# Reading an Antibody Interface on a Bacterial Winged-Helix Regulator

The target is a winged helix-turn-helix transcriptional regulator from bacteria, a member of a family that typically binds DNA. The binder is an antibody Fv, a paired VH and VL. No binding was measured here: every structure and every effect described is the output of a prediction model.

Target sequence: MNEENNALLEAISKRFKLLSDSNRLLVLSYLKNEEMNVTQIIDATGLKQANVSKILNFLAQEKVVGRRKEGNSVYYHIEDESIFELCSIVCENLQKSTANFAKLVSSENPFLNAS

Starting design, VH and VL: VH: QVQLQESGAELVRPGASVKLSCKASGYVSTFNPYNWVKQRPGQGLEWIGNIRQSNGKTNYNQKFKDKATLTVDKSSNTAYIQLSSPTSEDSAVYYCTRPNRLLTYWGQGTTLTVSA VL: DIQLTQSPALMSASPGEKVTMTCSASSSVLFFYWYQQKPRSSPKPWIYLHPPLESGVPARFSGSGSGTSYSLTISSMEAEDAATYYCQQSRVFVHTFGGGTKLELK

A model of the two together, with the target as the first chain:
Amino acid sequence: MNEENNALLEAISKRFKLLSDSNRLLVLSYLKNEEMNVTQIIDATGLKQANVSKILNFLAQEKVVGRRKEGNSVYYHIEDESIFELCSIVCENLQKSTANFAKLVSSENPFLNAS
Amino acid sequence: QVQLQESGAELVRPGASVKLSCKASGYVSTFNPYNWVKQRPGQGLEWIGNIRQSNGKTNYNQKFKDKATLTVDKSSNTAYIQLSSPTSEDSAVYYCTRPNRLLTYWGQGTTLTVSA
Amino acid sequence: DIQLTQSPALMSASPGEKVTMTCSASSSVLFFYWYQQKPRSSPKPWIYLHPPLESGVPARFSGSGSGTSYSLTISSMEAEDAATYYCQQSRVFVHTFGGGTKLELK
């Protein structure tokens, strides 16, 4: 029982660590819109080839992206759509927190209108 | 080589549900989504939403989420847009588009007319 | 959501004139394209700026820009270039078009 729970927690933790890299998120964002090969991803992101290759190999190993061979090119596509659901939840909450803070600052400045 | 063939023009009464189709020919990855775009007469282009063929996942422009329903049939390589409760505001040309190798392919458009 | 503001809404140019139109985004974008549309025709992809691709359109057309500011330039206007031009952006969840720039032959 405890070993299965520890394995599950470790698996969940590993998935969130995968998402804790801005370059990985950028690559995933482009792949959401269409499948791409390494050259196309380099051109879109401006990242170095070695960095893009390392990111894609890691994402494929973790089964977040898949590969499709076409001639001499390998194309990558999203296999795990849940990462975008997670990112959407986080993004929405960050927007709410930013908007709430901005509203508090605006409503907390009555002295500009007291004169 | 990629071609998107849309269904023919439609004339419908207000409130009568309508379903438009877009059939792809030539090879396009099932991971590349179909997009739908609306253009009213004399006006600009509006993105409605898209659907990924491989898994049926949709993204909608918030403006259209209660108006449009996107579906796809993998076996016929055909995407559909269904418009609920059409009004005169829904009279437009509806285009389907699809990316392939970073190029964007457009269908010929389907004219929908909603008239009493 | 990202708003794309095209400027000007309407412009005219004589043959041989240099034409420049702009598209401003409210935030940075992942994909950016220009489309050409003539009356009673579907929009045609015209310039792929981000990621950049060769488009096969006449060499007199060029695009530039990054982040939130983009432009389309015709180095020397020809009669066939009279059309409406739209910019388009794509991000993870949302795709948006500009309101268009109508280019007329003077």

Residue numbers simply count along each chain, so they differ from standard antibody numbering.

In the starting model, the Fv sits over a target loop, Asn33 to Met36, and the helices and strands around it. VH covers the more charged side. Its Arg52 forms a salt bridge with target Glu81, its Arg101 does the same with target Glu70, and its Leu102 lies against target Glu34, Met36 and Gln40. VL covers a greasier side: its Leu30 and Phe31 meet target Tyr30, while its Val92 and Phe93 meet target Phe84. This design is the first current lead.

## 1. VH S29H and VH P33K

Both mutations fall in CDR-H1. Computed binding goes down sharply, and the current lead stays. In the lead, VH Ser29 hydrogen-bonds to target Glu35, and VH Pro33 only grazes target Asn33. With His29 and Lys33 the model finds no dependable placement, so contacts cannot explain the drop. Both new side chains are bulkier, which may crowd this spot.

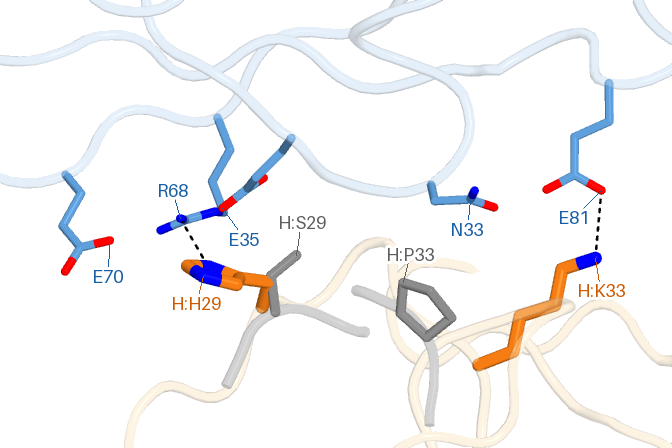
VH S29H and P33K near target Asn33, Glu35, Arg68, Glu70 and Glu81, with the old side chains gray, the new ones orange and the target's residues blue. Throughout, dashed lines are the polar contacts of just the one model drawn; the text counts only contacts that most of the models share.

## 2. VH F31I and VL H95L

One mutation is in CDR-H1, the other in CDR-L3. This candidate is predicted to bind much more weakly, so neither mutation is kept. VH Phe31 rests against target His77 in the lead, while VL His95 has only a glancing contact with target Asn33. The model again offers no reliable pose. Isoleucine lacks phenylalanine's flat ring, a plausible loss beside His77, though VL H95L could share the blame.

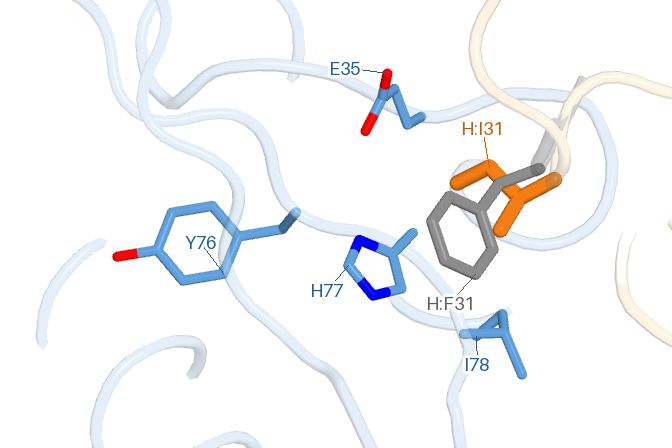
VH F31I, laid onto the earlier design's pose, near target Glu35, Tyr76, His77 and Ile78.

## 3. VH K57Y and VL R91F

These mutations sit in CDR-H2 and CDR-L3. The candidate is expected to be a stronger binder and becomes the current lead, carrying both forward. VH Lys57 lies against target Glu81; Tyr57 keeps that contact and adds a hydrogen bond to target Glu85. Tyrosine can offer a broad ring and a polar group together, which may suit this spot. VL position 91 has no firm target contact before or after, so its share is unclear.

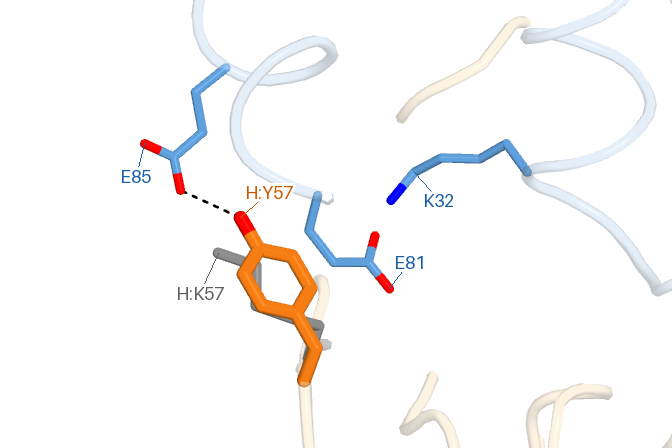
VH K57Y near target Lys32, Glu81 and Glu85.

## 4. VH R52K and VL F93Y

The mutations are in CDR-H2 and CDR-L3. Computed binding hardly moves, and the current lead stays. VH Lys52 preserves the salt bridge with target Glu81, but its hydrogen bond moves from the backbone of target Lys32 to that of Ile78. VL Phe93 had rested against target Phe84, Cys87, Ser88 and Cys91; Tyr93 lies along Lys32 instead. The retained positive charge at VH 52 may help explain the small effect.

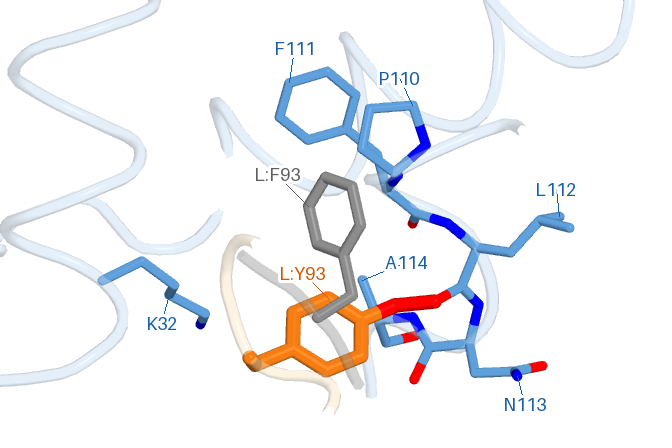
VL F93Y, with the old binder laid onto the new pose, near target Lys32, Pro110, Phe111, Leu112, Asn113 and Ala114.

## 5. VH Y57R and VL F31W

Here CDR-H2 and CDR-L1 change. The candidate is predicted to bind more weakly and is set aside. That may surprise, because VH Arg57 keeps its contact with target Glu81 and gains a salt bridge with Glu85, while VL Trp31 still meets Tyr30 and Asn33 and adds Met36. Elsewhere, though, VH Leu102 loses its packing against target Glu34 and VL Val92 loses Phe84. The new charge pairing may not repay that lost packing.

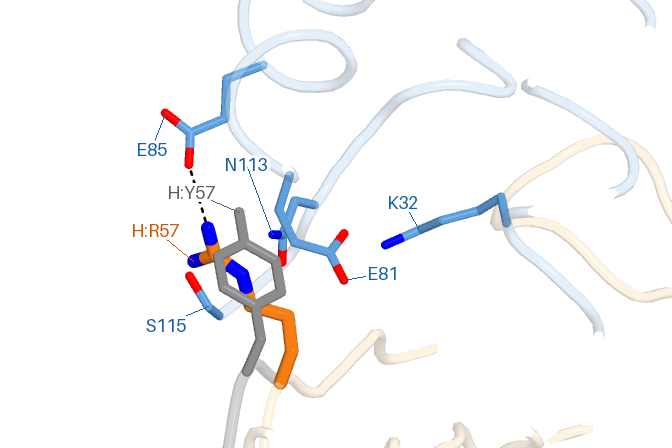
VH Y57R near target Lys32, Glu81, Glu85, Asn113 and Ser115.

## 6. VL S27M and VL F93L

Both mutations are in VL, in CDR-L1 and CDR-L3. Computed binding goes up, and both enter the new current lead. VL Ser27 had no firm target contact; Met27 reaches target Gln95. At position 93, the smaller leucine keeps Phe84 and Ser88 but gives up Cys87 and Cys91. VH Arg101 also loses its contacts with target Glu70 and Tyr75. The added contact from Met27 may help, but the two mutations cannot be separated.

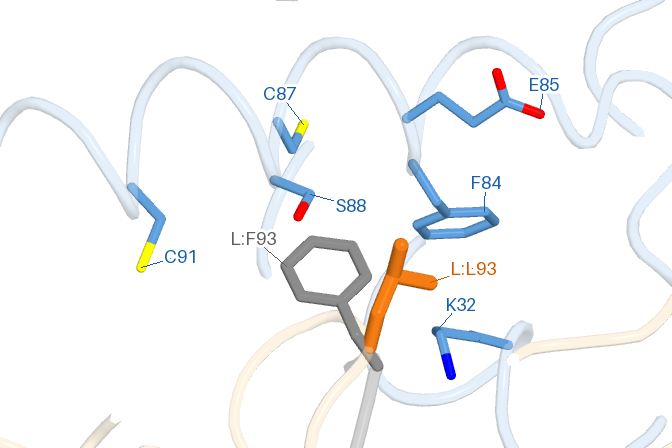
VL F93L near target Lys32, Phe84, Glu85, Cys87, Ser88 and Cys91.

## 7. VH F31Y and VL P52K

The mutations are in CDR-H1 and CDR-L2. Predicted binding is essentially unchanged, so the current lead keeps Phe31 and Pro52. VH Tyr31 still lies against target Glu35 and His77, and adds a hydrogen bond to His77. VL Lys52 comes only loosely near target Asp43, where Pro52 had no firm contact. Tyrosine retains the aromatic ring, which may be why the swap is tolerated.

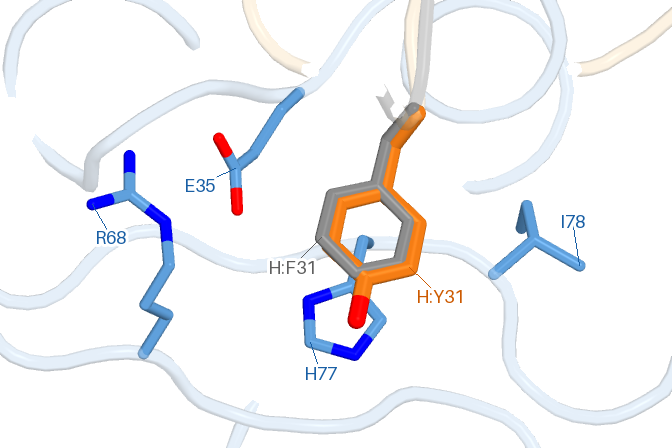
VH F31Y near target Glu35, Arg68, His77 and Ile78.

## 8. VH F31Y and VH P33N

VH F31Y returns, now with a second CDR-H1 mutation. The candidate is expected to be a stronger binder and becomes the current lead with both changes. VH Pro33 had only packed against target Asn33. The side chain of VH Asn33 hydrogen-bonds to target Asn33 and to the backbone of target Lys32, and the two Asn33 backbones also pair. The binder settles differently, and VH Arg101 regains its salt bridge with target Glu70. Asparagine's polar side chain probably suits this polar spot better than proline, though the pair was tested together.

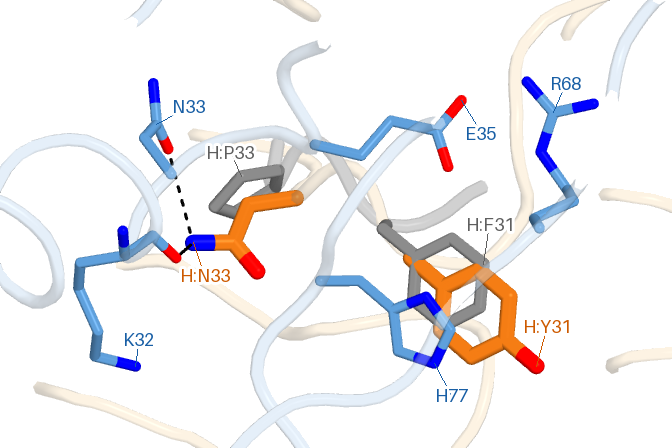
VH F31Y and P33N near target Lys32, Asn33, Glu35, Arg68 and His77.

## 9. VH R101Q and VL H95F

These mutations lie in CDR-H3 and CDR-L3. Computed binding goes down, and the lead is unchanged. VH Gln101 keeps its backbone hydrogen bond to target Glu34 but loses the salt bridge with Glu70 and the hydrogen bond to Tyr75. VL Phe95, like His95, merely brushes target Asn33. VL Leu30 also lets go of target Tyr30. Glutamine has no charge to pair with Glu70, one possible reason for the drop.

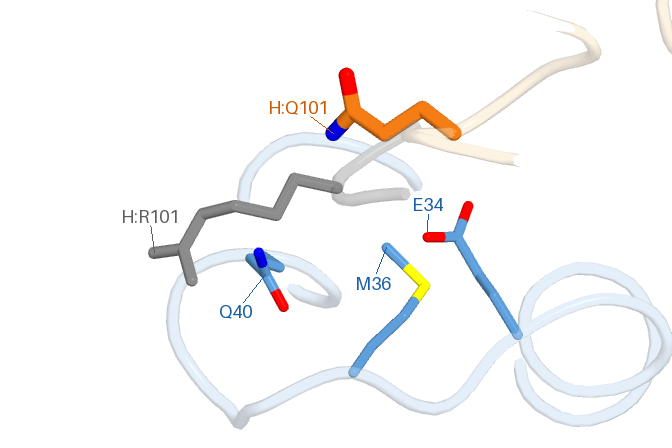
VH R101Q, with the old binder laid onto the new pose, near target Glu34, Met36 and Gln40.

## 10. VH R101Q and VL F31H

The same CDR-H3 mutation now comes with one in CDR-L1. This time predicted binding stays about level, and neither mutation is adopted. VH Gln101 again lacks the contacts with target Glu70 and Tyr75. VL Phe31 had touched Tyr30 and Met36; His31 keeps Tyr30, loses Met36, and gains a hydrogen bond to Ser29. That new bond may offset some of the loss, so the arginine's salt bridge does not look decisive by itself.

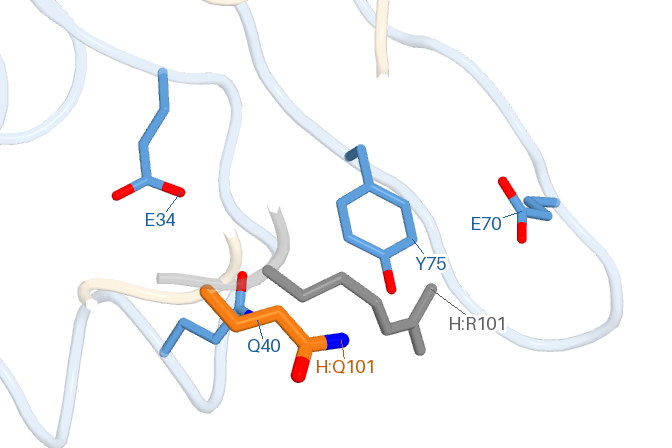
VH R101Q near target Glu34, Gln40, Glu70 and Tyr75.

## 11. VH S29N and VH L102Y

The mutations are in CDR-H1 and CDR-H3. The candidate is predicted to bind more weakly, and the lead stands. VH Asn29 keeps both the hydrogen bond and the packing that Ser29 made with target Glu35. VH Tyr102, by contrast, retains only a faint touch on Glu34, losing the backbone hydrogen bond there and the packing against Met36 and Gln40. The larger tyrosine may not fit leucine's place, which makes L102Y the likelier culprit.

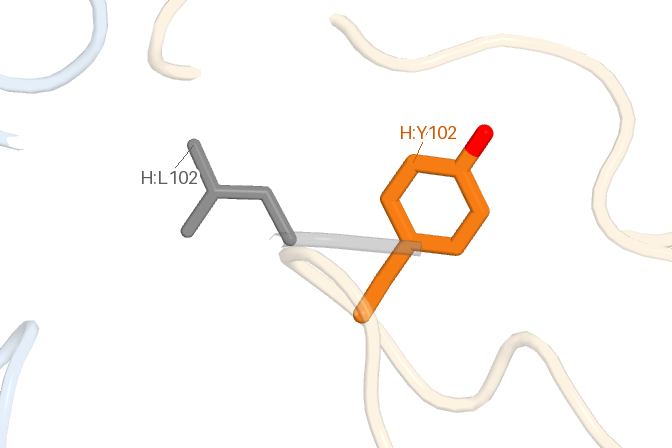
VH L102Y, with the old binder laid onto the new pose and no target residue close enough to be drawn.

## 12. VH N33Q and VL P51E

CDR-H1 and CDR-L2 change here. Computed binding falls, and the current lead remains. VH Gln33 keeps the backbone pairing with target Asn33 but loses the side-chain hydrogen bonds to Asn33 and to the backbone of Lys32. VL Glu51 no longer rests against target Ala44 as Pro51 did. Glutamine carries the same polar group as asparagine on a longer chain, so length may matter at VH 33.

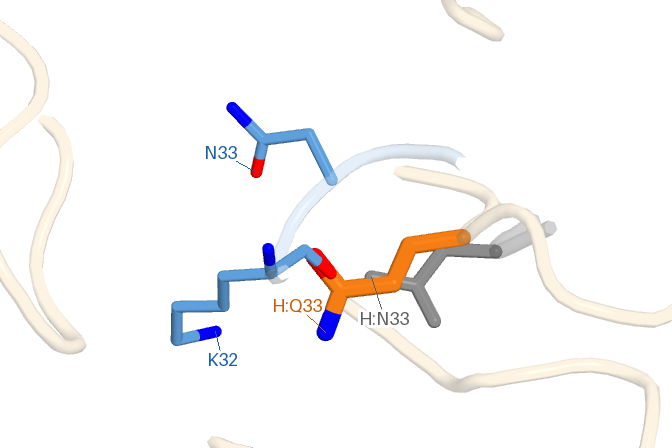
VH N33Q near target Lys32 and Asn33.

## 13. VH N32H and VH R52Y

These mutations sit in CDR-H1 and CDR-H2. The candidate is expected to be a far weaker binder and is dropped. In the lead, VH Asn32 hydrogen-bonds to the backbone of target Glu35, and VH Arg52 forms the salt bridge with Glu81. The model places neither replacement reliably. Tyrosine cannot supply the positive charge that both arginine and lysine bring to Glu81, which may contribute; the part played by N32H is unknown.

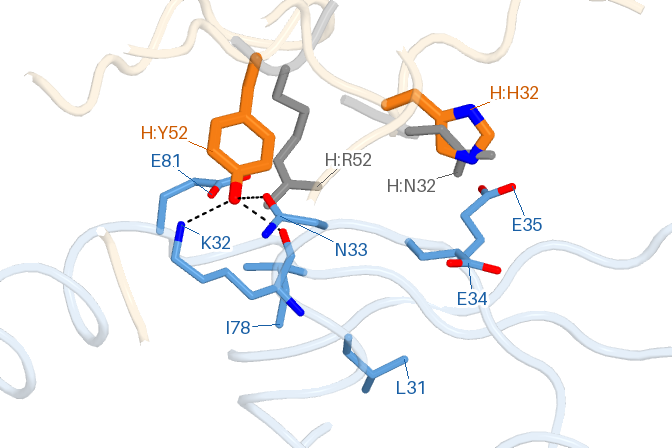
VH N32H and R52Y near target Leu31, Lys32, Asn33, Glu34, Glu35, Ile78 and Glu81.

## 14. VH P99R and VL V92Q

One mutation is in CDR-H3, the other in CDR-L3. Predicted binding weakens, and the lead is kept. VH Arg99 gains a salt bridge with target Glu34 but loses contact with Asn33. VL Val92 had packed against Ser29 and Phe84; Gln92 is left with a backbone hydrogen bond to Lys32. VH Arg101 also loses its salt bridge with Glu70. Polar glutamine is probably a poorer partner than valine for greasy Phe84.

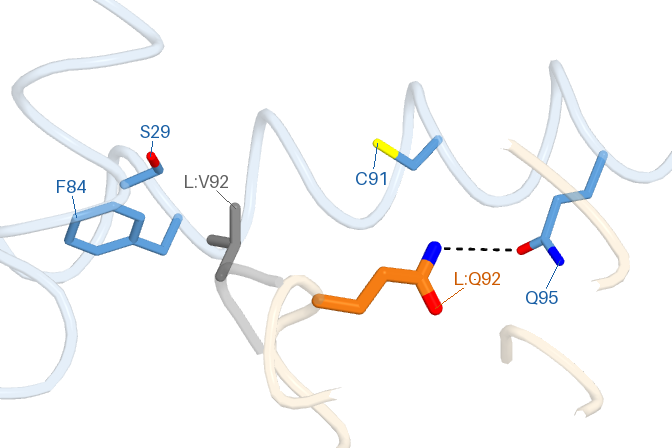
VL V92Q near target Ser29, Phe84, Cys91 and Gln95.

## 15. VH N33D and VL L30S

The mutations are in CDR-H1 and CDR-L1. Computed binding drops by a large margin, so the current lead stays. It loses VH Asn33, with its hydrogen bonds to target Lys32 and Asn33, and VL Leu30, which packs against Ser29 and Tyr30. No trustworthy pose emerges to show what replaces them. Aspartate adds a negative charge near acidic Glu34 and Glu35, a possible source of trouble, while serine gives up much of leucine's greasy surface.

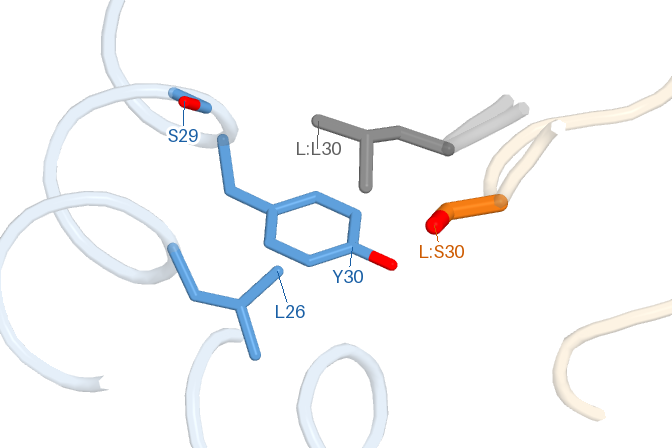
VL L30S, laid onto the earlier design's pose, near target Leu26, Ser29 and Tyr30.

## 16. VL L30D and VL P51Y

Both mutations are in VL, in CDR-L1 and CDR-L2. The candidate is predicted to bind more weakly and is not adopted. VL Asp30 loses the packing against target Ser29 and Tyr30 and the backbone hydrogen bond to Tyr30, keeping only a slight touch on Leu26. VL Tyr51 loses Pro51's contact with Ala44. A charged side chain is an unlikely substitute for leucine beside Tyr30 and Leu26.

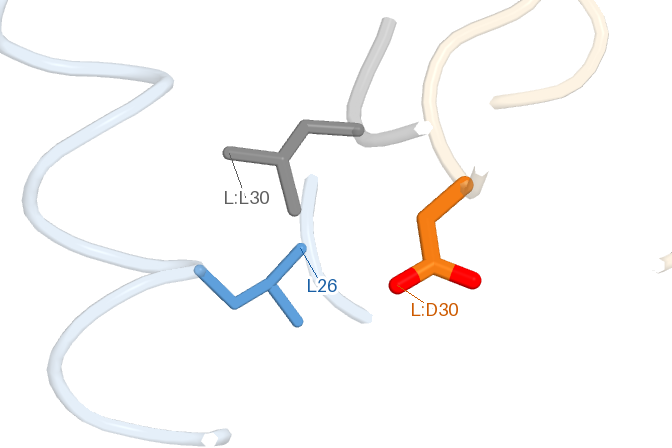
VL L30D, with the old binder laid onto the new pose, near target Leu26.

## 17. VH Y57P and VL L30P

The mutations are in CDR-H2 and CDR-L1. This candidate is expected to be a much weaker binder, and the lead is retained. VH Pro57 still touches target Glu81 but loses both its packing and its hydrogen bond with Glu85. VL Pro30 only skims Leu26 and Tyr30. VH Asn55 and Arg101 also lose their contacts with Glu81 and Glu70. Proline lacks tyrosine's ring and hydroxyl, which fits the loss at Glu85.

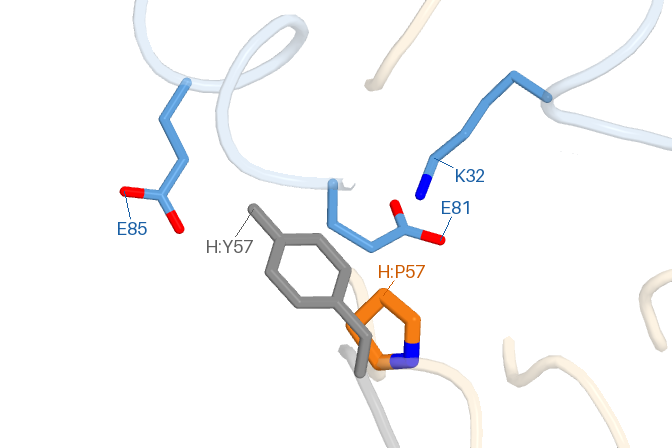
VH Y57P near target Lys32, Glu81 and Glu85.

## The final design

The best design overall is the lead from candidate 8. It carries VH F31Y, P33N and K57Y with VL S27M, R91F and F93L, and is predicted to bind far more tightly than the starting design.

Final design, VH and VL: VH: QVQLQESGAELVRPGASVKLSCKASGYVSTYNNYNWVKQRPGQGLEWIGNIRQSNGYTNYNQKFKDKATLTVDKSSNTAYIQLSSPTSEDSAVYYCTRPNRLLTYWGQGTTLTVSA VL: DIQLTQSPALMSASPGEKVTMTCSASMSVLFFYWYQQKPRSSPKPWIYLHPPLESGVPARFSGSGSGTSYSLTISSMEAEDAATYYCQQSFVLVHTFGGGTKLELK

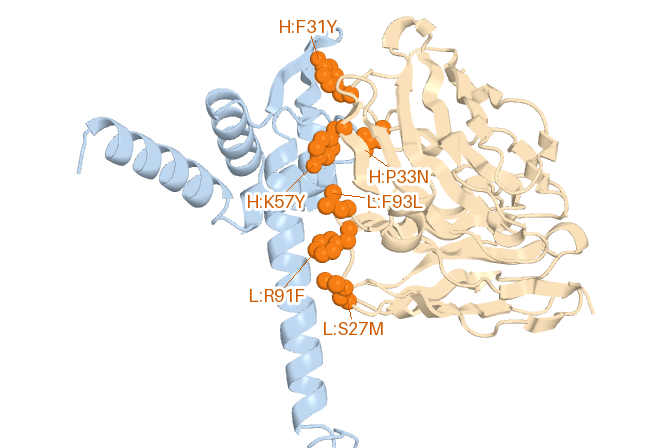
The whole final complex, with the target pale blue, the binder pale orange and the side chains that differ from the start shown as orange spheres.

## What this target wants from a binder

The predictions favor a VH that answers the target's acidic and polar groups. At VH 52, keep a positive charge for Glu81: lysine is tolerated, while tyrosine appears in a failed pair. At VH 57, tyrosine looks best, and arginine's extra salt bridge brings no predicted gain. At VH 33, asparagine is favored; lysine, glutamine and aspartate all appear in weaker candidates. At VH 31, keep an aromatic ring near His77. At VH 102, leucine seems preferable to tyrosine. VH Arg101 is less clear-cut, since its loss coincides with weaker binding once and no change once.

VL should stay mostly greasy. Leucine at VL 30 is the steadiest lesson, as serine, aspartate and proline all accompany losses. Valine at 92, proline at 51 and leucine at 93 also look sensible. VL 31 accepts histidine in one pairing.

Avoid trading packing for a lone new charge, and avoid bulk or negative charge at VH 33. Most mutations were tested in pairs, so these are leanings to test, not rules.